# Changing a nanobody against Alba

The target is the DNA/RNA-binding protein Alba, from the TACK group of archaea.

Target sequence: MEESALIIVSTKKPVMNYVTACVTAFNSGHRKLLLRARGRSISSAVDVVNLLKSGFLSGLKVERVGVGSEDVDGGNDPVSFIEIEISRP

Starting nanobody, numbered sequentially along the chain: QVQLVESGGGLVQPGGSLRLSCAASGIIFSVYDAGWYRQAPGKQRELVARSYSGGSTNYADSVKGRFTISRDNDKSTVYLQMNSLKPEDTAVYYCNIRAYDVATGKGYDSWGQGTQVTVSS

The predicted pose of the binder on its target:
């Protein structure tokens, strides 16, 4: 409960795996979750949120959305990222 | 690219004070737990203080009453006010940003490069 919780969303697993992980985390007592994704996985993170809102956790709140870029391997090739903070009612 | 930039370390006499700062970028700072660890030569890195995103704090017993952790979410910065410093406090101090990754069951951690604090008479 005191520790902050996150899920890193990627394209390596189906979107529903991440939806299930969010539901499980909320059911175990977490009140807020941070979804982090970068590059092409950004759309998957948004898909997770939309599926949660429409089908699994009615009343889910999106508290914050942060966007930015980060360098991969310390190089000059920045990759976009998103962080989405969600909470259950 | 989570980046943590530490400052405020130095050399100080016993009984003195120092204030450490750590500025974070590449994250939504306010939703992460922020903390300070330290490592003296030949010893394991140990938690000094942590500021949870929910507002609670935790301190190592050896620093309670002397050190105060605080955070400024608007500046994405965590601070450690160190008062009544002792030679035993001599160490490299590391800033840490942490959350629990519920999909892997592991910590999602970022670390600063460290700042030296030396307390000598």
């Amino acid at each position: 409960m005191e520790e902050s919780a996150l899920i890193i969303v990627s394209t390596k697993k189906p979107v529903m795996n991440y939806v299930t992980a969010c539901v499980t985390a909320f059911n175990s007592g977490h009140r807020k979750l941070l979804l982090r994704a970068r590059g092409r996985s950004i759309s998957s993170a948004v898909d997770v949120v939309n599926l949660l809102k429409s089908g699994f956790l009615s009343g889910l709140k999106v508290e914050r959305v942060g966007v930015g870029s980060e360098d991969v391997d310390g190089g000059n090739d920045p990759v976009s990222f998103i962080e989405i903070e969600i909470s259950r009612p | 690219q989570v980046q943590l930039v530490e400052s405020g370390g130095g050399l100080v006499q016993p009984g003195g004070s120092l204030r450490l700062s750590c500025a974070a970028s590449g994250i939504i700072f306010s939703v992460y737990d922020a903390g300070w660890y330290r490592q003296a030569p030949g010893k394991q890195r140990e938690l000094v203080a942590r500021s949870y995103s929910g507002g609670s704090t935790n301190y190592a017993d050896s620093v309670k009453g002397r050190f105060t952790i605080s955070r400024d979410n608007d500046k994405s910065t965590v601070y450690l006010q160190m008062n009544s410093l002792k030679p035993e406090d001599t160490a490299v101090y590391y800033c840490n940003i942490r959350a629990y990754d519920v999909a892997t069951g592991k910590g999602y951690d970022s670390w600063g490069q460290g700042t030296q604090v030396t307390v000598s008479s």

All structures and effects on binding described here are computed predictions, not laboratory measurements.

1. The first design changes the nanobody at three positions, Y52N, R98L and Y100P, and comes out far behind in the prediction. The starting Y52, in CDR2, rests against the target's E2 and E3, while R98 only brushes its S4. In CDR3, Y100 pairs backbone to backbone with the target's S4 and L6. Proline has no backbone NH and may disrupt that pairing, but the variant has no reliable pose, and any of the changes could be responsible. The starting design remains the incumbent, the best so far.

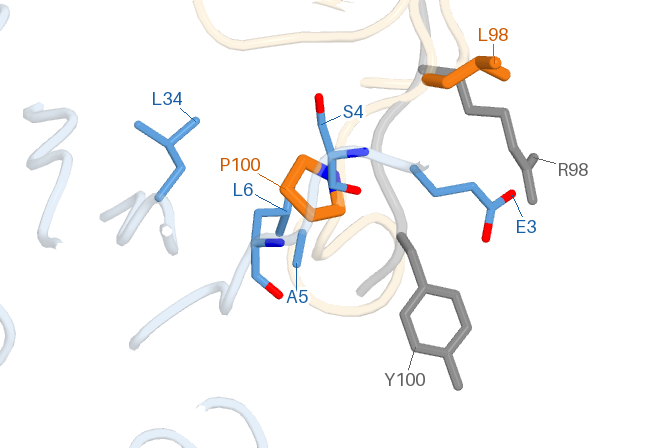
Y100P and R98L overlaid on the earlier pose near target S4, A5 and L6, with old side chains in gray, new ones in orange and target residues in blue. The close-ups each come from a single predicted structure, whose polar contacts are dashed; the text goes by what most predictions agree on, which may be fewer bonds.

2. With G26A in CDR1, the modelled interface improves. The glycine's backbone hydrogen bond to the target's R36 gives way to light contact with R36 and E83, and the pose shifts. Nanobody framework residues join in: V2 lies against the target's R36, Q3 hydrogen-bonds to its D71 backbone and S25 to its E70. These gains seem to outweigh the loss of three contacts, from nanobody I28, S30 and V31 to target G66, R64 and S4 respectively. G26A becomes the incumbent.

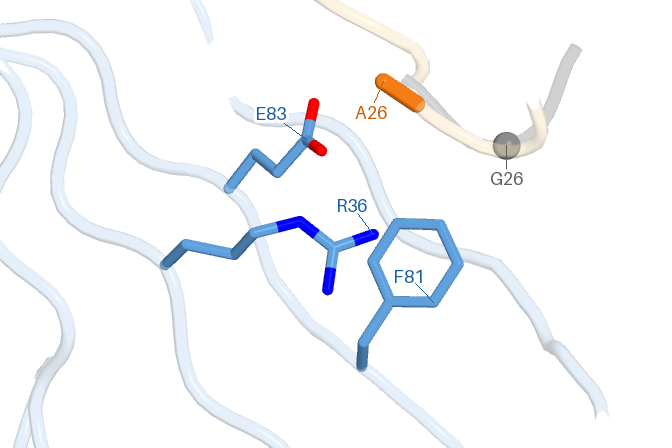
G26A beside target R36, F81 and E83.

3. S53H, in CDR2, leaves predicted affinity about the same. The incumbent's serine has no stable contact with the target, and histidine only grazes the target's E2, so this position appears peripheral. The change is not kept.

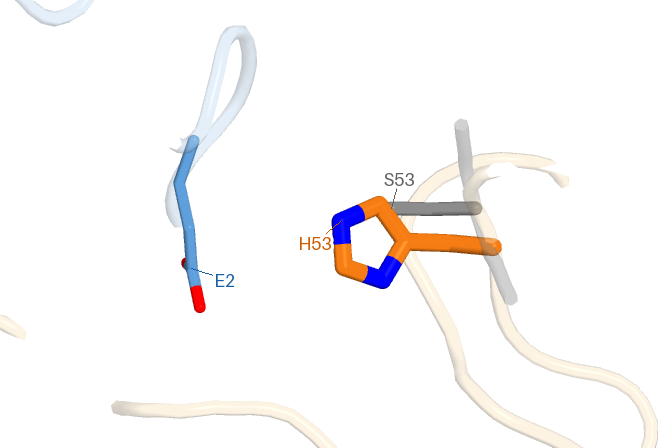
S53H beside target E2.

4. I28Y, in CDR1, is predicted to be very harmful. Isoleucine sits against the target's L34, R64 and E85, and its backbone hydrogen-bonds to the target's E83. With tyrosine, the model cannot place the nanobody with confidence. A large, flat ring may fit poorly where the compact aliphatic side chain sat, and I28 stays.

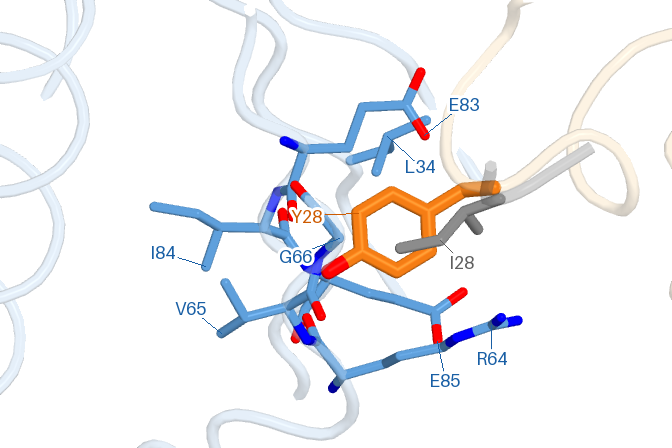
I28Y overlaid on the earlier pose among target L34, R64, E83 and E85.

5. Combining I28Q with Y32D makes predicted affinity much lower, and neither is kept. Glutamine brings a polar amide to I28's site beside the target's L34. Aspartate puts a charge where Y32, also in CDR1, skims the target's L6, L34 and R36. Polar groups next to those leucines are plausibly costly, although no dependable pose emerges to show it.

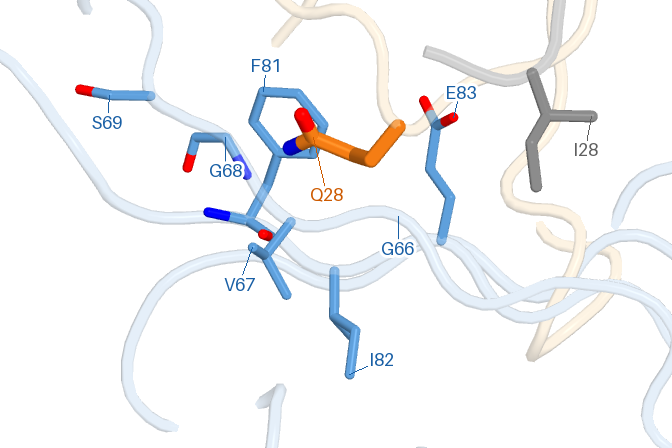
I28Q overlaid on the earlier pose near target G66, F81 and E83.

6. The design with S30D and Y52F comes out ahead in the prediction. S30, in CDR1, had no lasting contact, whereas aspartate forms a salt bridge with the target's R64, despite lying near the like charge of its E85. Position 52 holds no stable contact with either ring. Nanobody V31 and D101 lose contact with target A5 and I8 respectively. The salt bridge is the likeliest source of the gain, though it is not tested alone, and both changes enter the incumbent.

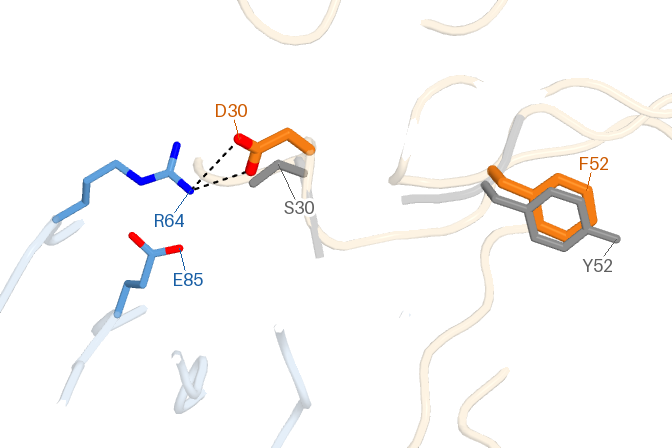
S30D and Y52F, with target R64 and E85.

7. Under D30Q and D101F, the modelled interface deteriorates sharply. Neutral glutamine cannot keep the salt bridge to the target's R64, and phenylalanine adds bulk in CDR3 where D101 lightly touched the target's L6, I7 and I8. Either could explain why no credible pose is found. The incumbent stands.

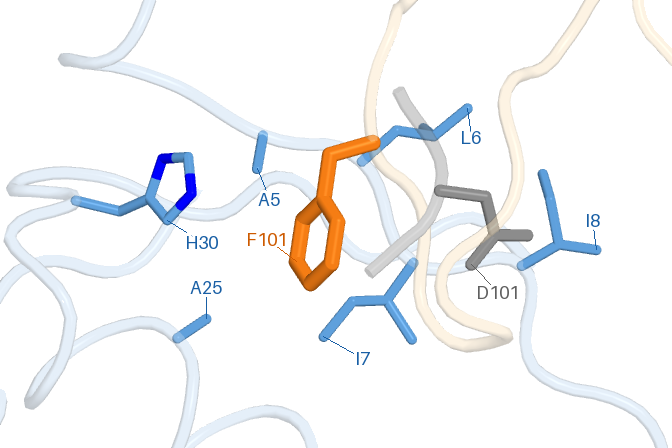
D101F overlaid on the earlier pose near target L6, I7 and I8.

8. A26Y, I28N and Y32I together fall far behind in the prediction and are discarded. Tyrosine greatly enlarges a residue next to the target's R36 and E83, asparagine makes position 28 polar, and isoleucine removes the ring near the target's L6 and L34. The placement is too uncertain to separate these effects.

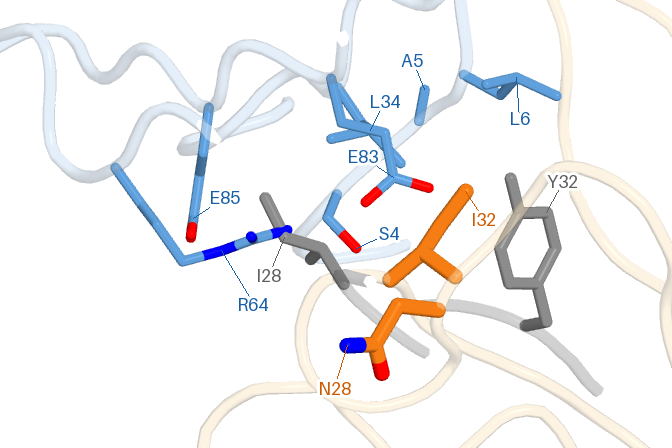
I28N and Y32I near target L6, L34, R64 and E83.

9. Predicted affinity is much lower with A26M, I27V and D101L. In CDR1, M26 adds a glancing contact with the target's F81, and V27 preserves isoleucine's contacts with target G66 and F81 and its backbone bond to E83. L101 settles against the target's L6 and I8. Nanobody Y32 and Y100 also gain contacts, while A103 loses the target's Y18. The contacts do not explain so large a drop, a reminder that more contact need not mean a better design. The incumbent is unchanged.

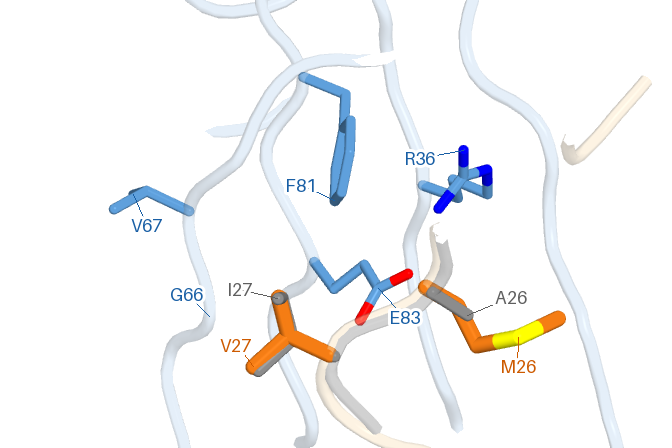
I27V and A26M near target R36, G66, F81 and E83.

10. A26D, D101I and Y108F are predicted to be strongly harmful as a set, so none is retained. Aspartate brings a negative charge near both the target's R36 and its acidic E83, while isoleucine removes one at position 101. Phenylalanine strips the hydroxyl from Y108, a CDR3 residue lying on the target's L6 and I8. Without a trustworthy pose, the cause stays open.

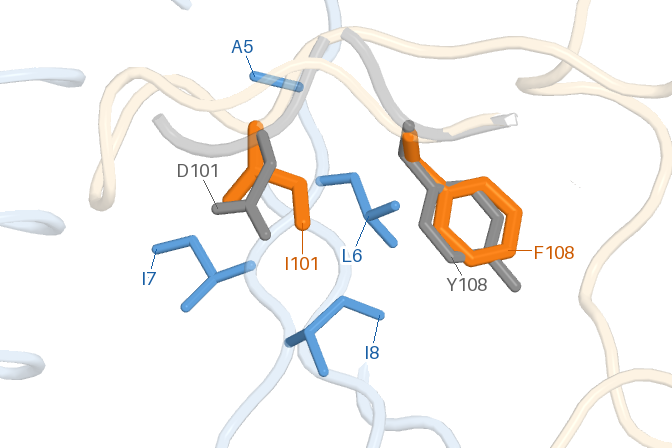
D101I and Y108F overlaid on the earlier pose near target L6 and I8.

11. With I28P alone, the modelled interface deteriorates severely, leaving no well-defined pose. Isoleucine supplies both side-chain contact with the target's L34, R64 and E83 and a backbone hydrogen bond to E83. Proline cannot donate such a bond and constrains the loop, so it probably compromises both roles. The incumbent keeps I28.

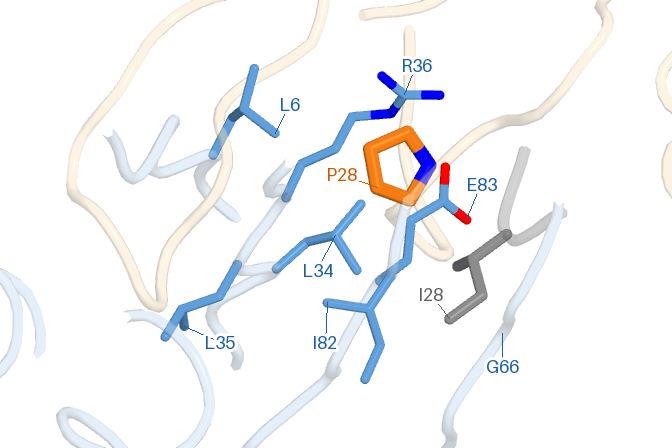
I28P overlaid on the earlier pose near target L34, G66 and E83.

12. The pair V31T and A99R finishes far behind the incumbent in the prediction and is dropped. Threonine adds a hydroxyl where V31, in CDR1, grazes the target's L34, R64 and E85. Arginine replaces a small CDR3 side chain resting on the target's L6 with a long, charged one. Both add polarity beside leucines, a possible reason why the model finds no convincing placement.

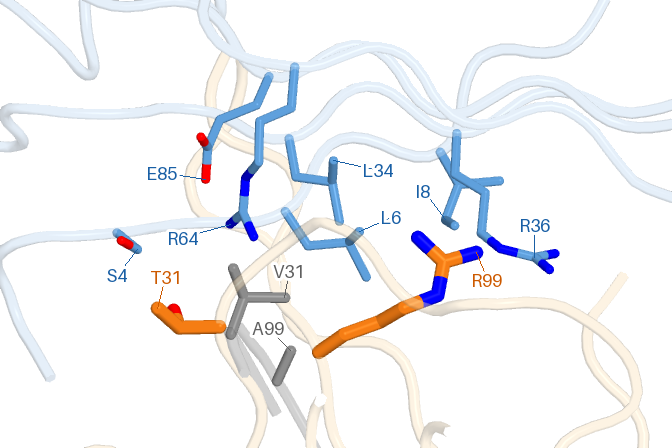
V31T and A99R overlaid on the earlier pose near target L6, L34, R64 and E85.

13. For I28M, S53N and D101V, predicted affinity is far lower. Methionine retains isoleucine's contacts and backbone bond and also reaches the target's V65. Position 53 trades a faint contact with target M1 for equally faint ones with E3 and S4, and V101 leans on the target's L6. Nanobody I27, Y32 and Y100 gain contacts, and A103 loses the target's Y18. Nothing here clearly accounts for the decline, and the incumbent holds.

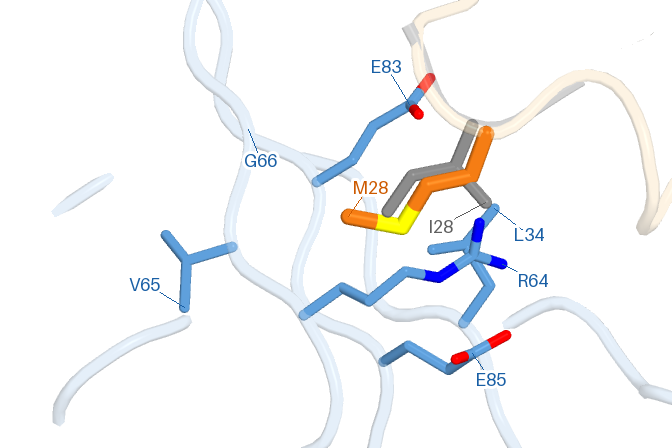
I28M among target L34, R64, V65 and E83.

14. I28V, Y32L and S53V make the modelled interface much worse and are set aside. Valine shortens the side chain lying against the target's L34 and R64, leucine removes the ring at position 32, and position 53 had only grazed the target's M1. The pose is unreliable and no change is isolated, but keeping CDR1 hydrophobic does not appear to be enough.

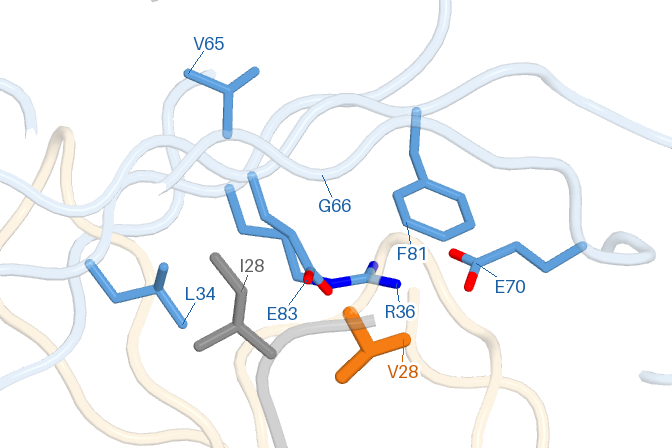
I28V overlaid on the earlier pose near target L34, G66 and E83.

15. Together, V31L, Y32F and D101E are predicted to be helpful. The longer L31 turns light contact into firm packing against the target's L34 and E85, and F32 also closes onto L34. E101 keeps its charge and only brushes the target's L6 and I8. Elsewhere, nanobody Q1 gains a backbone hydrogen bond to target R38, I27 reaches target V67, and Y100 reaches target E2. Nanobody D30 is no longer close to the target's E85, though A103 loses target Y18. Better hydrophobic cover of the target's L34 is a plausible explanation, but no single change can take the credit. All three join the incumbent.

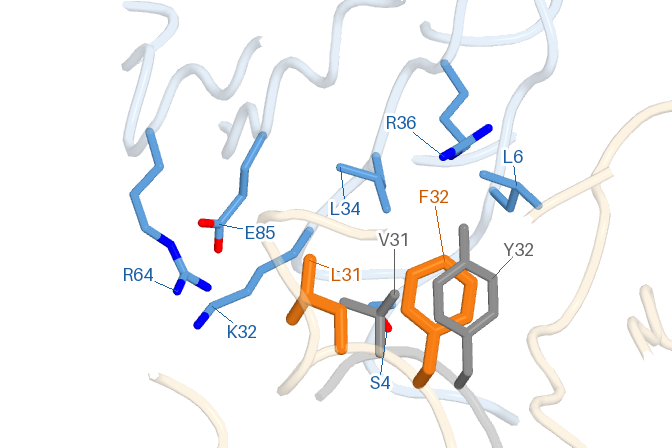
V31L and Y32F near target L34, R64 and E85.

16. A design carrying A26E and Y100I comes out far behind in the prediction, and the incumbent is retained. Glutamate places a negative charge near the target's E83, although its R36 is also close. Isoleucine removes a ring that lay against the target's E2, A5 and H30, at a position whose backbone pairs with the target's L6. Repulsion or lost packing could contribute, but there is no secure pose to distinguish them.

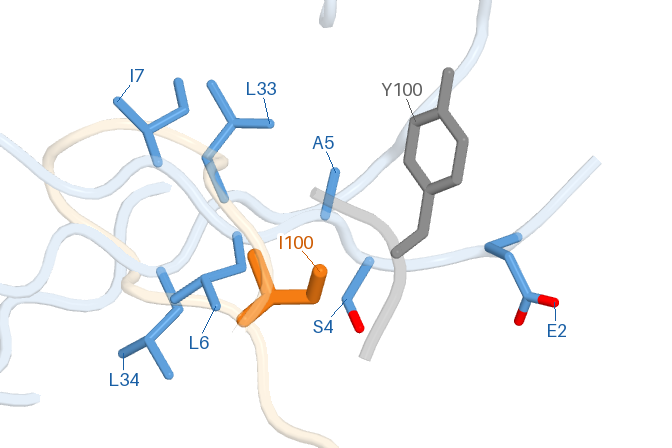
Y100I overlaid on the earlier pose near target E2, A5 and L6.

The best design overall is design 15, which carries G26A, S30D, V31L, Y32F, Y52F and D101E. It comes out far ahead of the start in the prediction, and its interface is modelled with confidence.

Final sequence: QVQLVESGGGLVQPGGSLRLSCAASAIIFDLFDAGWYRQAPGKQRELVARSFSGGSTNYADSVKGRFTISRDNDKSTVYLQMNSLKPEDTAVYYCNIRAYEVATGKGYDSWGQGTQVTVSS

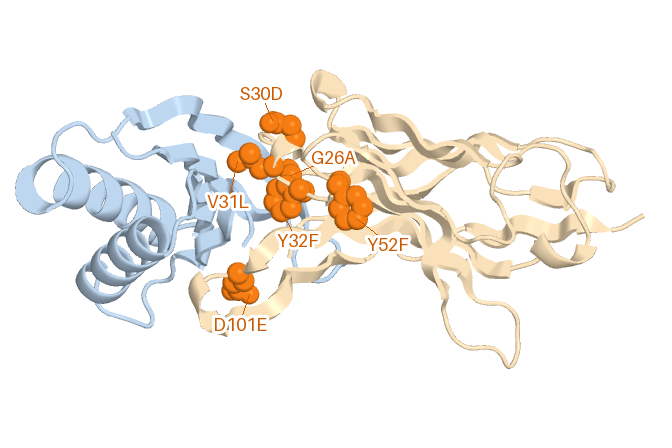
The final complex, with the target in pale blue, the nanobody in pale orange and side chains that differ from the start as orange spheres.

Against Alba, the predictions favor a binder that covers the target's exposed strands with hydrophobic side chains and anchors itself through backbone hydrogen bonds. In CDR1, I27 and I28 both bond to the target's E83. I27 covers target G66, V67 and F81, while I28, L31 and F32 gather around target L34. An aspartate at binder position 30 complements the target's R64, and alanine at 26 favors a pose in which the framework reaches target R36, E70 and D71. In CDR3, Y100 and V102 pair with the backbone of target L6, while small A99 and aromatic Y108 lie against that leucine. CDR2 contributes little in the final model.

Above all, the predictions favor keeping the binder's I28, where tyrosine and proline each do great harm alone. More tentatively, because these were tried only in combination, they argue against side chains larger than alanine at 26 or 99, losing the ring at 32 or 100, losing the charge at 30, and replacing the acid at 101 with a hydrophobic residue.